# Editing an antibody Fv against PatD

Our target is the heterocyst frequency control protein PatD, from Cyanophyceae.

Target sequence: MNFSAYQQLKIDLQTLATDLTPLQQESGALVRQGQGFLSFWETQLAPLTGEQLPEKIYSAWRSLHTELYRGLRLLNTDLIFLQGSRSPNTQSQKQQQIQARLAQLDQYCTEIIKLGDRLTPEA

Starting Fv, numbered sequentially along each chain: VH: EVQLVQSGAEVKKPGSSVKVSCKASGGSIDDGGISWVRQAPGQGLEWMGGIIPVLEKINYAQKFQGRVTITADESTSTAYMELSSLRSEDTAVYYCARDEGFLSFGADSWGQGTLVTVSS VL: NFMLTQPHSVSESPGKTVTISCTRSSGSIIINYAYWYQQRPGSAPTTVIYRLDERPSGVPDRFSGSIDSSSNSASLTISGLKTEDEADYYCQSPEITKWVSVFGGGTKLTVL

Predicted starting complex, target first:
């Protein structure tokens, strides 16, 4: 099973976390970021079934993988909301929520990558 | 359906330690996370710490750092919580709780509780 | 870290609806989730809402969970109150990236 897609997703999540404020100043940029994450999921991660994983690892992987998708969908909704928000208090609250979600999704990627490292010992 | 069965009530002297067990039946102890939660008489629920064996993750509430040790034995499907340097205020019912997810220390099932009484 | 604040007690008549709030002092409750537990006197807690709004098998659909992101709070709503619903109710919310969790102080529900 290809775990490199989780590494790429982790990089992209970290990039958005760094660039959130500059992108908020750019028309439509946050909306495009959300769409990009969902497109990446559909092409690179949704096809992964985990059927080759050992039973104990499969359960952990499936849980993390499922929550990662749910989190990306919620991130997309949050980015759309922030892009259209006009109140400074609402923008600040949503920015903090987005940063927390990015950190959570980064952590899910980290745990999945660690599970993968246990499956491929070097010969 | 996973059931959590805890060890029996204990009476301890101040300064000693107690080790409470939590056996999972109908599943494995490492099919999720196990939390330890206590409830002093007339008080609310208090999270002490937890373990997620597959992720090699163990953590404790700051209040219990240095006094609590949480372990799991996969071969017997049993989790343990040991609390040292007991004081009278450690008198409480101690619960184990299981979360089938690997993301947090919530609970979808609970053990029956273990009363620990600390008295001189 | 953070605190979860619940009302100390609530009461309502049979057949009516009650809502119990749980407000998180810092960090997002919707991102970290919220859980609701029922505890009858002398018994272990049981889970009535798992992660935000999921009901475990056997929990009646008159129990529902919701989130208000703007107030950073979760709510447990119990409609069609029955006398058997009289219990203590606890919310719980973790801080997922730090691998810790916190309980609210609990709410005593009295059904008159």
């Amino acid at each position: 099973m290809n775990f490199s897609a989780y590494q790429q997703l982790k990089i992209d999540l970290q990039t958005l976390a760094t660039d959130l404020t500059p992108l908020q100043q750019e028309s439509g940029a946050l909306v495009r970021q959300g769409q990009g994450f969902l497109s990446f999921w559909e092409t690179q991660l949704a096809p992964l079934t985990g059927e080759q994983l050992p039973e104990k690892i499969y359960s952990a992987w499936r849980s993390l993988h499922t929550e990662l998708y749910r989190g990306l969908r919620l991130l997309n909704t949050d980015l759309i909301f922030l892009q259209g928000s006009r109140s400074p208090n609402t923008q600040s609250q949503k920015q903090q929520q987005i940063q927390a979600r990015l950190a959570q999704l980064d952590q899910y990627c980290t745990e999945i990558i660690k599970l993968g490292d246990r499956l491929t010992p070097e010969a | 359906e996973v059931q959590l069965v805890q060890s029996g009530a204990e009476v301890k002297k101040p300064g000693s330690s107690v080790k409470v067990s939590c056996k999972a039946s109908g599943g494995s102890i490492d099919d999720g996370g196990i939390s330890w939660v206590r409830q002093a008489p007339g008080q609310g629920l208090e999270w002490m710490g937890g373990i997620i064996p597959v992720l090699e993750k163990i953590n404790y509430a700051q209040k219990f750092q240095g006094r609590v040790t949480i372990t799991a034995d996969e071969s017997t499907s049993t989790a343990y919580m040991e609390l040292s340097s007991l004081r009278s205020e450690d008198t409480a019912v101690y619960y184990c709780a299981r979360d089938e997810g690997f993301l947090s220390f919530g609970a979808d099932s609970w053990g029956q509780g273990t009363l620990v009484t600390v008295s001189s | 870290n953070f605190m979860l604040t619940q009302p100390h007690s609530v009461s309502e008549s049979p057949g009516k609806t009650v809502t119990i709030s749980c407000t998180r002092s810092s960090g997002s409750i919707i991102i970290n989730y919220a859980y609701w537990y029922q505890q009858r006197p002398g018994s272990a807690p049981t889970t009535v809402i798992y992660r935000l709004d999921e009901r475990p098998s056997g929990v009646p659909d008159r129990f529902s969970g919701s989130i208000d992101s703007s107030s950073n709070s979760a709510s447990l709503t119990i409609s069609g109150l029955k006398t058997e619903d009289e219990a203590d109710y606890y919310c719980q919310s973790p801080e997922i990236t730090k691998w810790v969790s916190v309980f609210g102080g609990g709410t005593k529900l009295t059904v008159l």

Every structure and outcome we discuss comes from a computed prediction of the interface, not from a measurement.

## Step 1: L:Y33->F

Following L:Y33->F, the binder is predicted to bind the target far more weakly. L: and H: mark the binder's light and heavy chains, and target residues carry no prefix.

This CDR-L1 tyrosine hydrogen-bonds to the target's E67. Phenylalanine keeps the ring but lacks the hydroxyl, and the variant cannot be placed reliably, which suggests that the polar tip matters. The parent sequence, our best design so far, keeps its tyrosine.

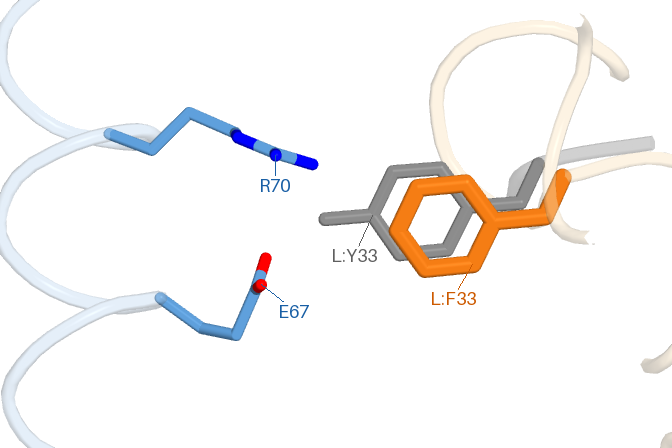
L:Y33->F beside target E67 and R70, with the old side chain in gray, the new one in orange and target residues in blue. Only one of the repeated predictions is pictured each time, with dashes for its possible hydrogen bonds; the text follows the consensus of the predictions, so the two can differ.

## Step 2: L:T97->S

Predicted binding with L:T97->S worsens. In CDR-L3, the threonine rests against the target's A103, whereas serine only grazes A103 and Q107. Both side chains carry a hydroxyl, so the likely loss is the packing of threonine's methyl group. We keep threonine.

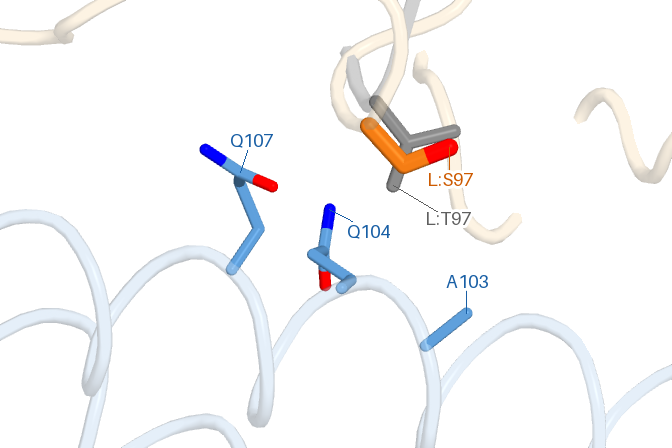
L:T97->S with target A103, Q104 and Q107.

## Step 3: L:W99->L

With L:W99->L in place, we expect the target to be engaged less well than by the parent sequence. This CDR-L3 tryptophan lies against Q107 and E111, a helical turn apart on the target. Leucine may be too small to span them, although its position is too uncertain to tell. Tryptophan stays.

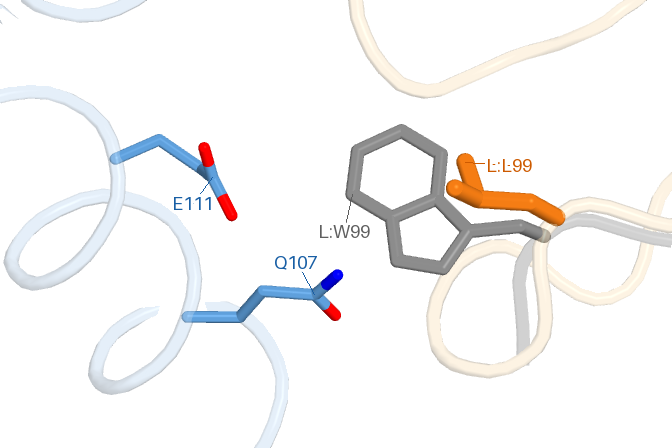
L:W99->L with target Q107 and E111.

## Step 4: L:T97->I

L:T97->I is likely a wash for predicted binding. Isoleucine preserves threonine's contact with A103 and also packs against Q107, to no evident benefit.

Compare this with serine. Removing the methyl hurts, while replacing the hydroxyl is tolerated, so the position seems to need a branched side chain more than a polar one. The parent sequence is unchanged.

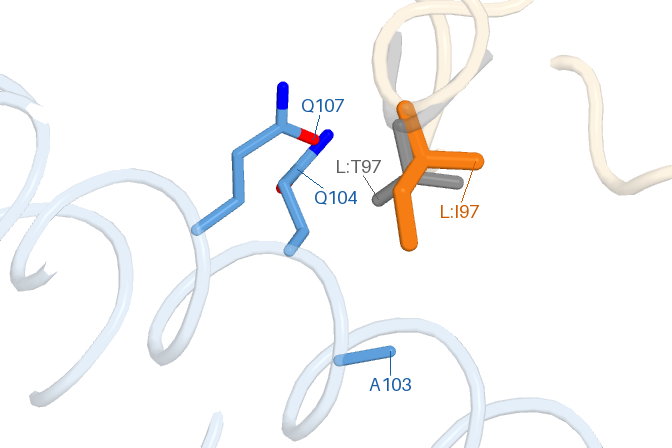
L:T97->I with target A103, Q104 and Q107.

## Step 5: H:F102->T

Following H:F102->T, the modelled binder holds the target far more weakly. Here we are in CDR-H3, where phenylalanine covers the target's S59, A60 and S63. Such small residues leave room for a ring to lie close to the helix. Threonine probably cannot fill that space, though we have no trustworthy placement for it. We do not keep the edit.

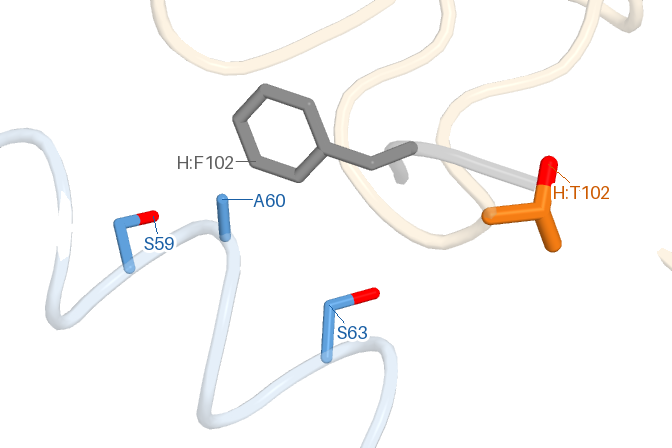
H:F102->T, with the variant laid onto the parent sequence's pose, beside target S59, A60 and S63.

## Step 6: L:I31->V

Computed binding with L:I31->V improves. The CDR-L1 isoleucine sits against A100, R101 and Q104 and makes a backbone hydrogen bond to Q104. Valine retains all of this and adds Q97, which the neighboring L:I30 now touches too.

How can a smaller residue reach more of the target? Plausibly, shedding a carbon lets the loop settle closer to the helix. We carry L:V31 forward.

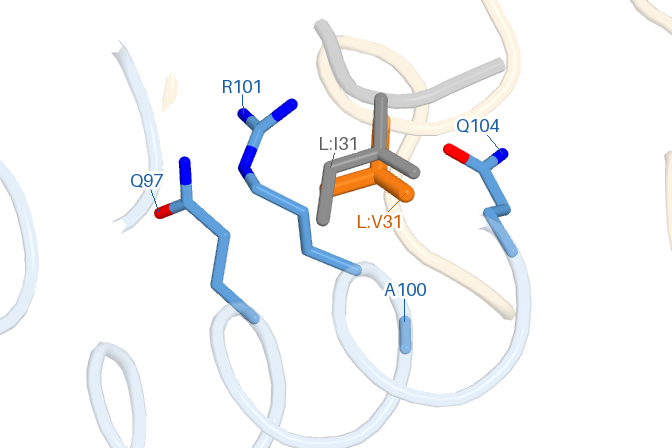
L:I31->V with target Q97, A100, R101 and Q104.

## Step 7: H:F102->Y

With H:F102->Y in place, the target is predicted to be engaged better than by the parent sequence. In that design, phenylalanine contacts A60 and S63. Tyrosine covers both, extends to S59 and forms a hydrogen bond with it.

Taken with the threonine result, this suggests that the patch wants a ring, and that a serine at its edge rewards an added hydroxyl. H:Y102 joins the parent sequence.

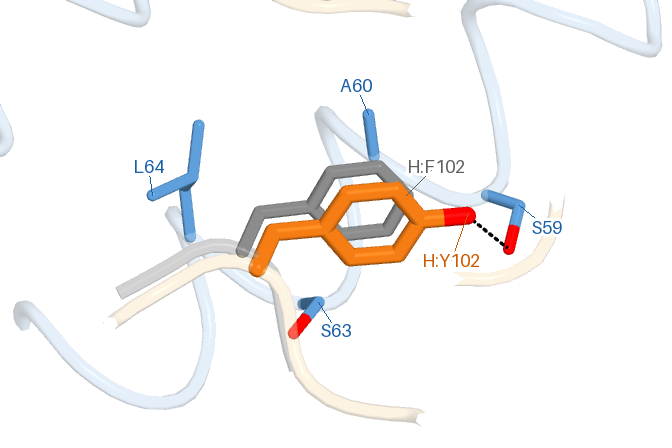
H:F102->Y with target S59, A60, S63 and L64.

## Step 8: H:G101->D

H:G101->D is likely a large setback for predicted binding. This CDR-H3 glycine just brushes S63. Aspartate gains a hydrogen bond to the target's Y108, but the binder shifts on the target.

In the new arrangement, H:L55 and H:Y102 lean on target L64, and H:E56 forms a salt bridge with K56. In exchange, we lose the backbone hydrogen bond from H:V54 to R118, the packing of H:L55 against L115, and the salt bridge from H:E74 to K56. The original fit may have no room for a charged side chain here. We keep glycine.

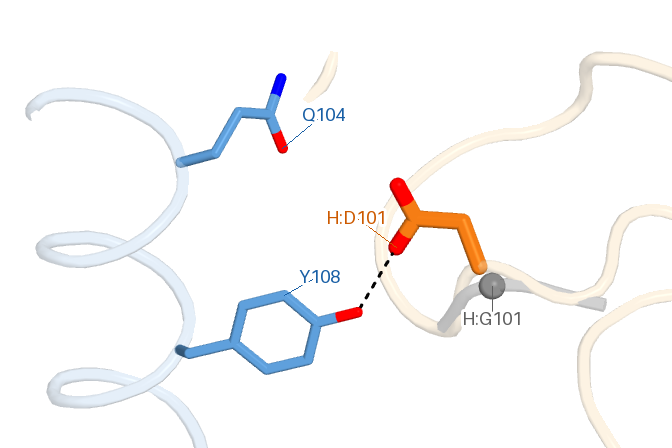
H:G101->D, with the old binder laid onto the new pose, beside target Q104 and Y108.

## Step 9: L:R51->H

Following L:R51->H, the binder is expected to bind far more weakly. The CDR-L2 arginine forms a salt bridge with E67, while histidine makes no lasting contact with the target. Histidine is shorter and mostly uncharged at neutral pH, so it presumably lacks both the reach and the charge for this pairing. Arginine stays.

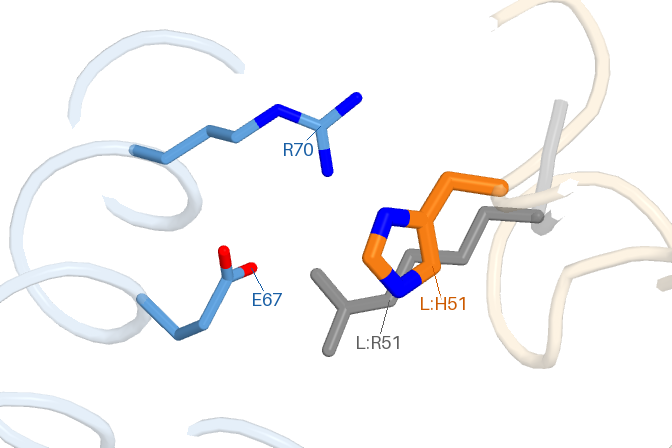
L:R51->H with target E67 and R70.

## Step 10: L:K98->Y

Predicted binding with L:K98->Y worsens sharply. Neither residue at this CDR-L3 position touches the target consistently, so the contacts do not explain the result. An effect on the loop that presents L:T97 and L:W99 is possible, but that is a guess. We keep lysine.

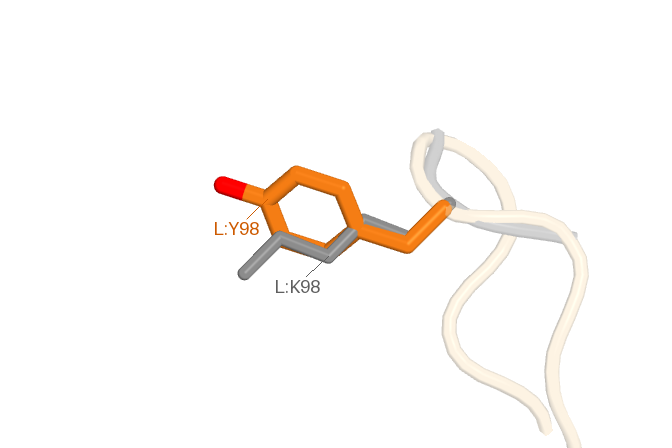
L:K98->Y, with no target residue close enough to be drawn.

## Step 11: L:S28->F

With L:S28->F in place, modelled engagement of the target is far better than with the parent sequence. This CDR-L1 serine only skims Q97 and A100, whereas phenylalanine packs against Q96 and Q97. Elsewhere, L:N32 gains a hydrogen bond to Q104, and L:T97 now rests on that same glutamine.

Although glutamine is polar, its methylene groups and flat amide offer a good surface for a ring. The added packing may also steady the light chain along this helix. We carry L:F28 forward.

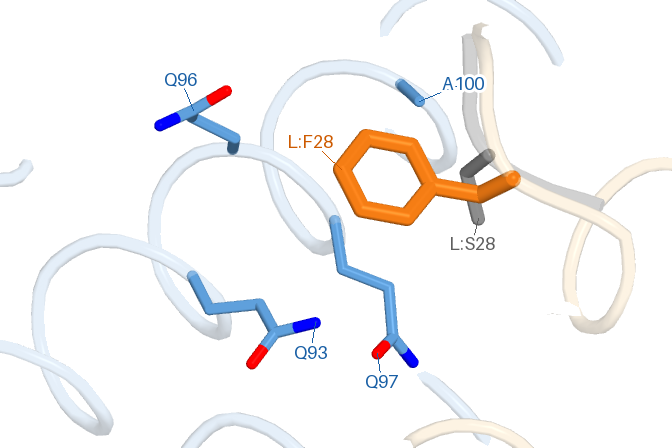
L:S28->F with target Q93, Q96, Q97 and A100.

## Step 12: H:V54->M

H:V54->M is likely a setback, according to the prediction. The CDR-H2 valine touches A60 and makes a backbone hydrogen bond to R118. Methionine keeps both interactions and adds packing against K56, so the contacts alone do not account for the decline. Perhaps a long, flexible side chain costs more to hold in place than a compact one. Valine stays.

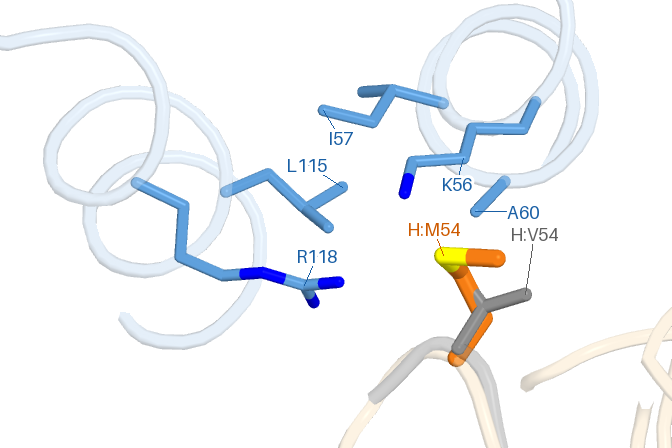
H:V54->M with target K56, I57, A60, L115 and R118.

## Step 13: L:F28->H

Following L:F28->H, the binder is predicted to bind about as strongly as before. Histidine lies against Q96 and Q97, just as phenylalanine does. Since the two rings perform alike and serine does much worse, a flat face of sufficient size seems to matter more than strong hydrophobicity. With no clear gain, we keep phenylalanine.

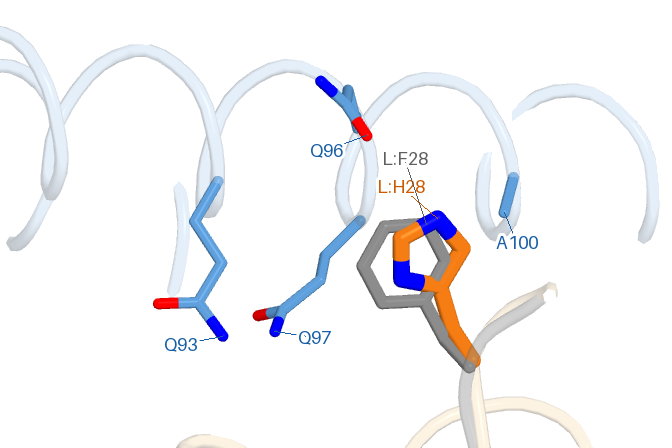
L:F28->H with target Q93, Q96, Q97 and A100.

## Step 14: L:R51->Y

Computed binding with L:R51->Y worsens. Arginine pairs with E67 but also sits near the target's positively charged R70. Tyrosine removes that potential repulsion along with the salt bridge, and makes only glancing contact with either residue.

Elsewhere, L:V31 loses its packing against Q104, L:N32 its hydrogen bond to Q104, and L:Y33 the hydrogen bond it has by now made with R70. As with histidine, the salt bridge appears to be worth more than any relief from the neighboring charge. We keep arginine.

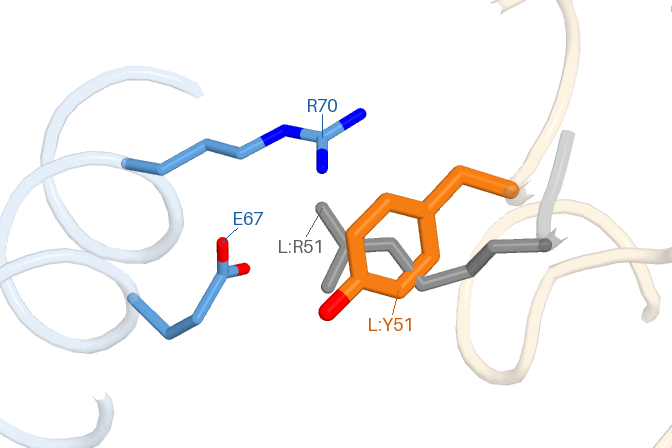
L:R51->Y with target E67 and R70.

## What PatD wants from a binder

Our best design combines L:I31->V/H:F102->Y/L:S28->F. It is predicted to bind far better than the starting Fv, and its interface is modelled with confidence.

Final sequence: VH: EVQLVQSGAEVKKPGSSVKVSCKASGGSIDDGGISWVRQAPGQGLEWMGGIIPVLEKINYAQKFQGRVTITADESTSTAYMELSSLRSEDTAVYYCARDEGYLSFGADSWGQGTLVTVSS VL: NFMLTQPHSVSESPGKTVTISCTRSSGFIIVNYAYWYQQRPGSAPTTVIYRLDERPSGVPDRFSGSIDSSSNSASLTISGLKTEDEADYYCQSPEITKWVSVFGGGTKLTVL

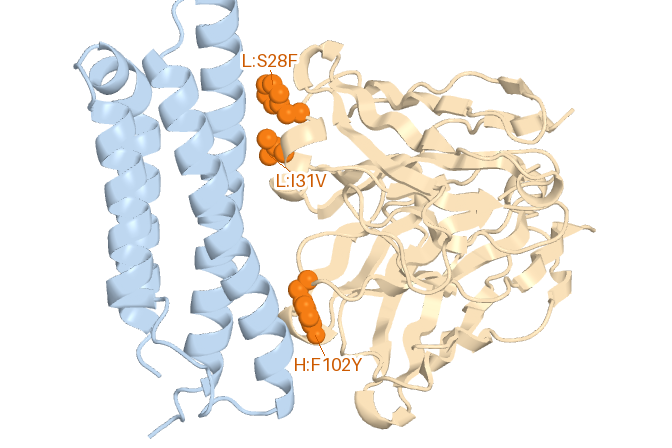
The whole final complex, with the target in pale blue, the binder in pale orange and the side chains changed by L:I31->V/H:F102->Y/L:S28->F as orange spheres.

So what do we take away? First, the predictions favor rings laid against the target's helices: phenylalanine or histidine at L:28 on Q96 and Q97, tyrosine at H:102 on S59, A60 and S63, and tryptophan at L:99 on Q107 and E111.

Second, they favor compact, branched side chains near those rings. Valine does better than isoleucine at L:31, beside R101 and Q104, and better than methionine at H:54, on A60. Either threonine or isoleucine serves at L:97, on A103.

Third, they favor polar partners for E67 and R70. That means arginine at L:51 for the salt bridge, and tyrosine at L:33, which hydrogen-bonds to E67 at the start and to R70 at the end. The final model also has salt bridges from H:E56 to R118 and from H:E74 to K56, with H:L55 resting on L115 and H:L103 on E67 and Y108, although no step tests those positions.

The predictions argue against replacing the rings at H:102 and L:99 with smaller, nonaromatic residues, trimming L:97 to serine, or giving up the L:33 hydroxyl or the L:51 arginine. They also disfavor aspartate in place of H:G101 and tyrosine in place of L:K98, a reminder that a residue with little or no target contact is not necessarily free to change.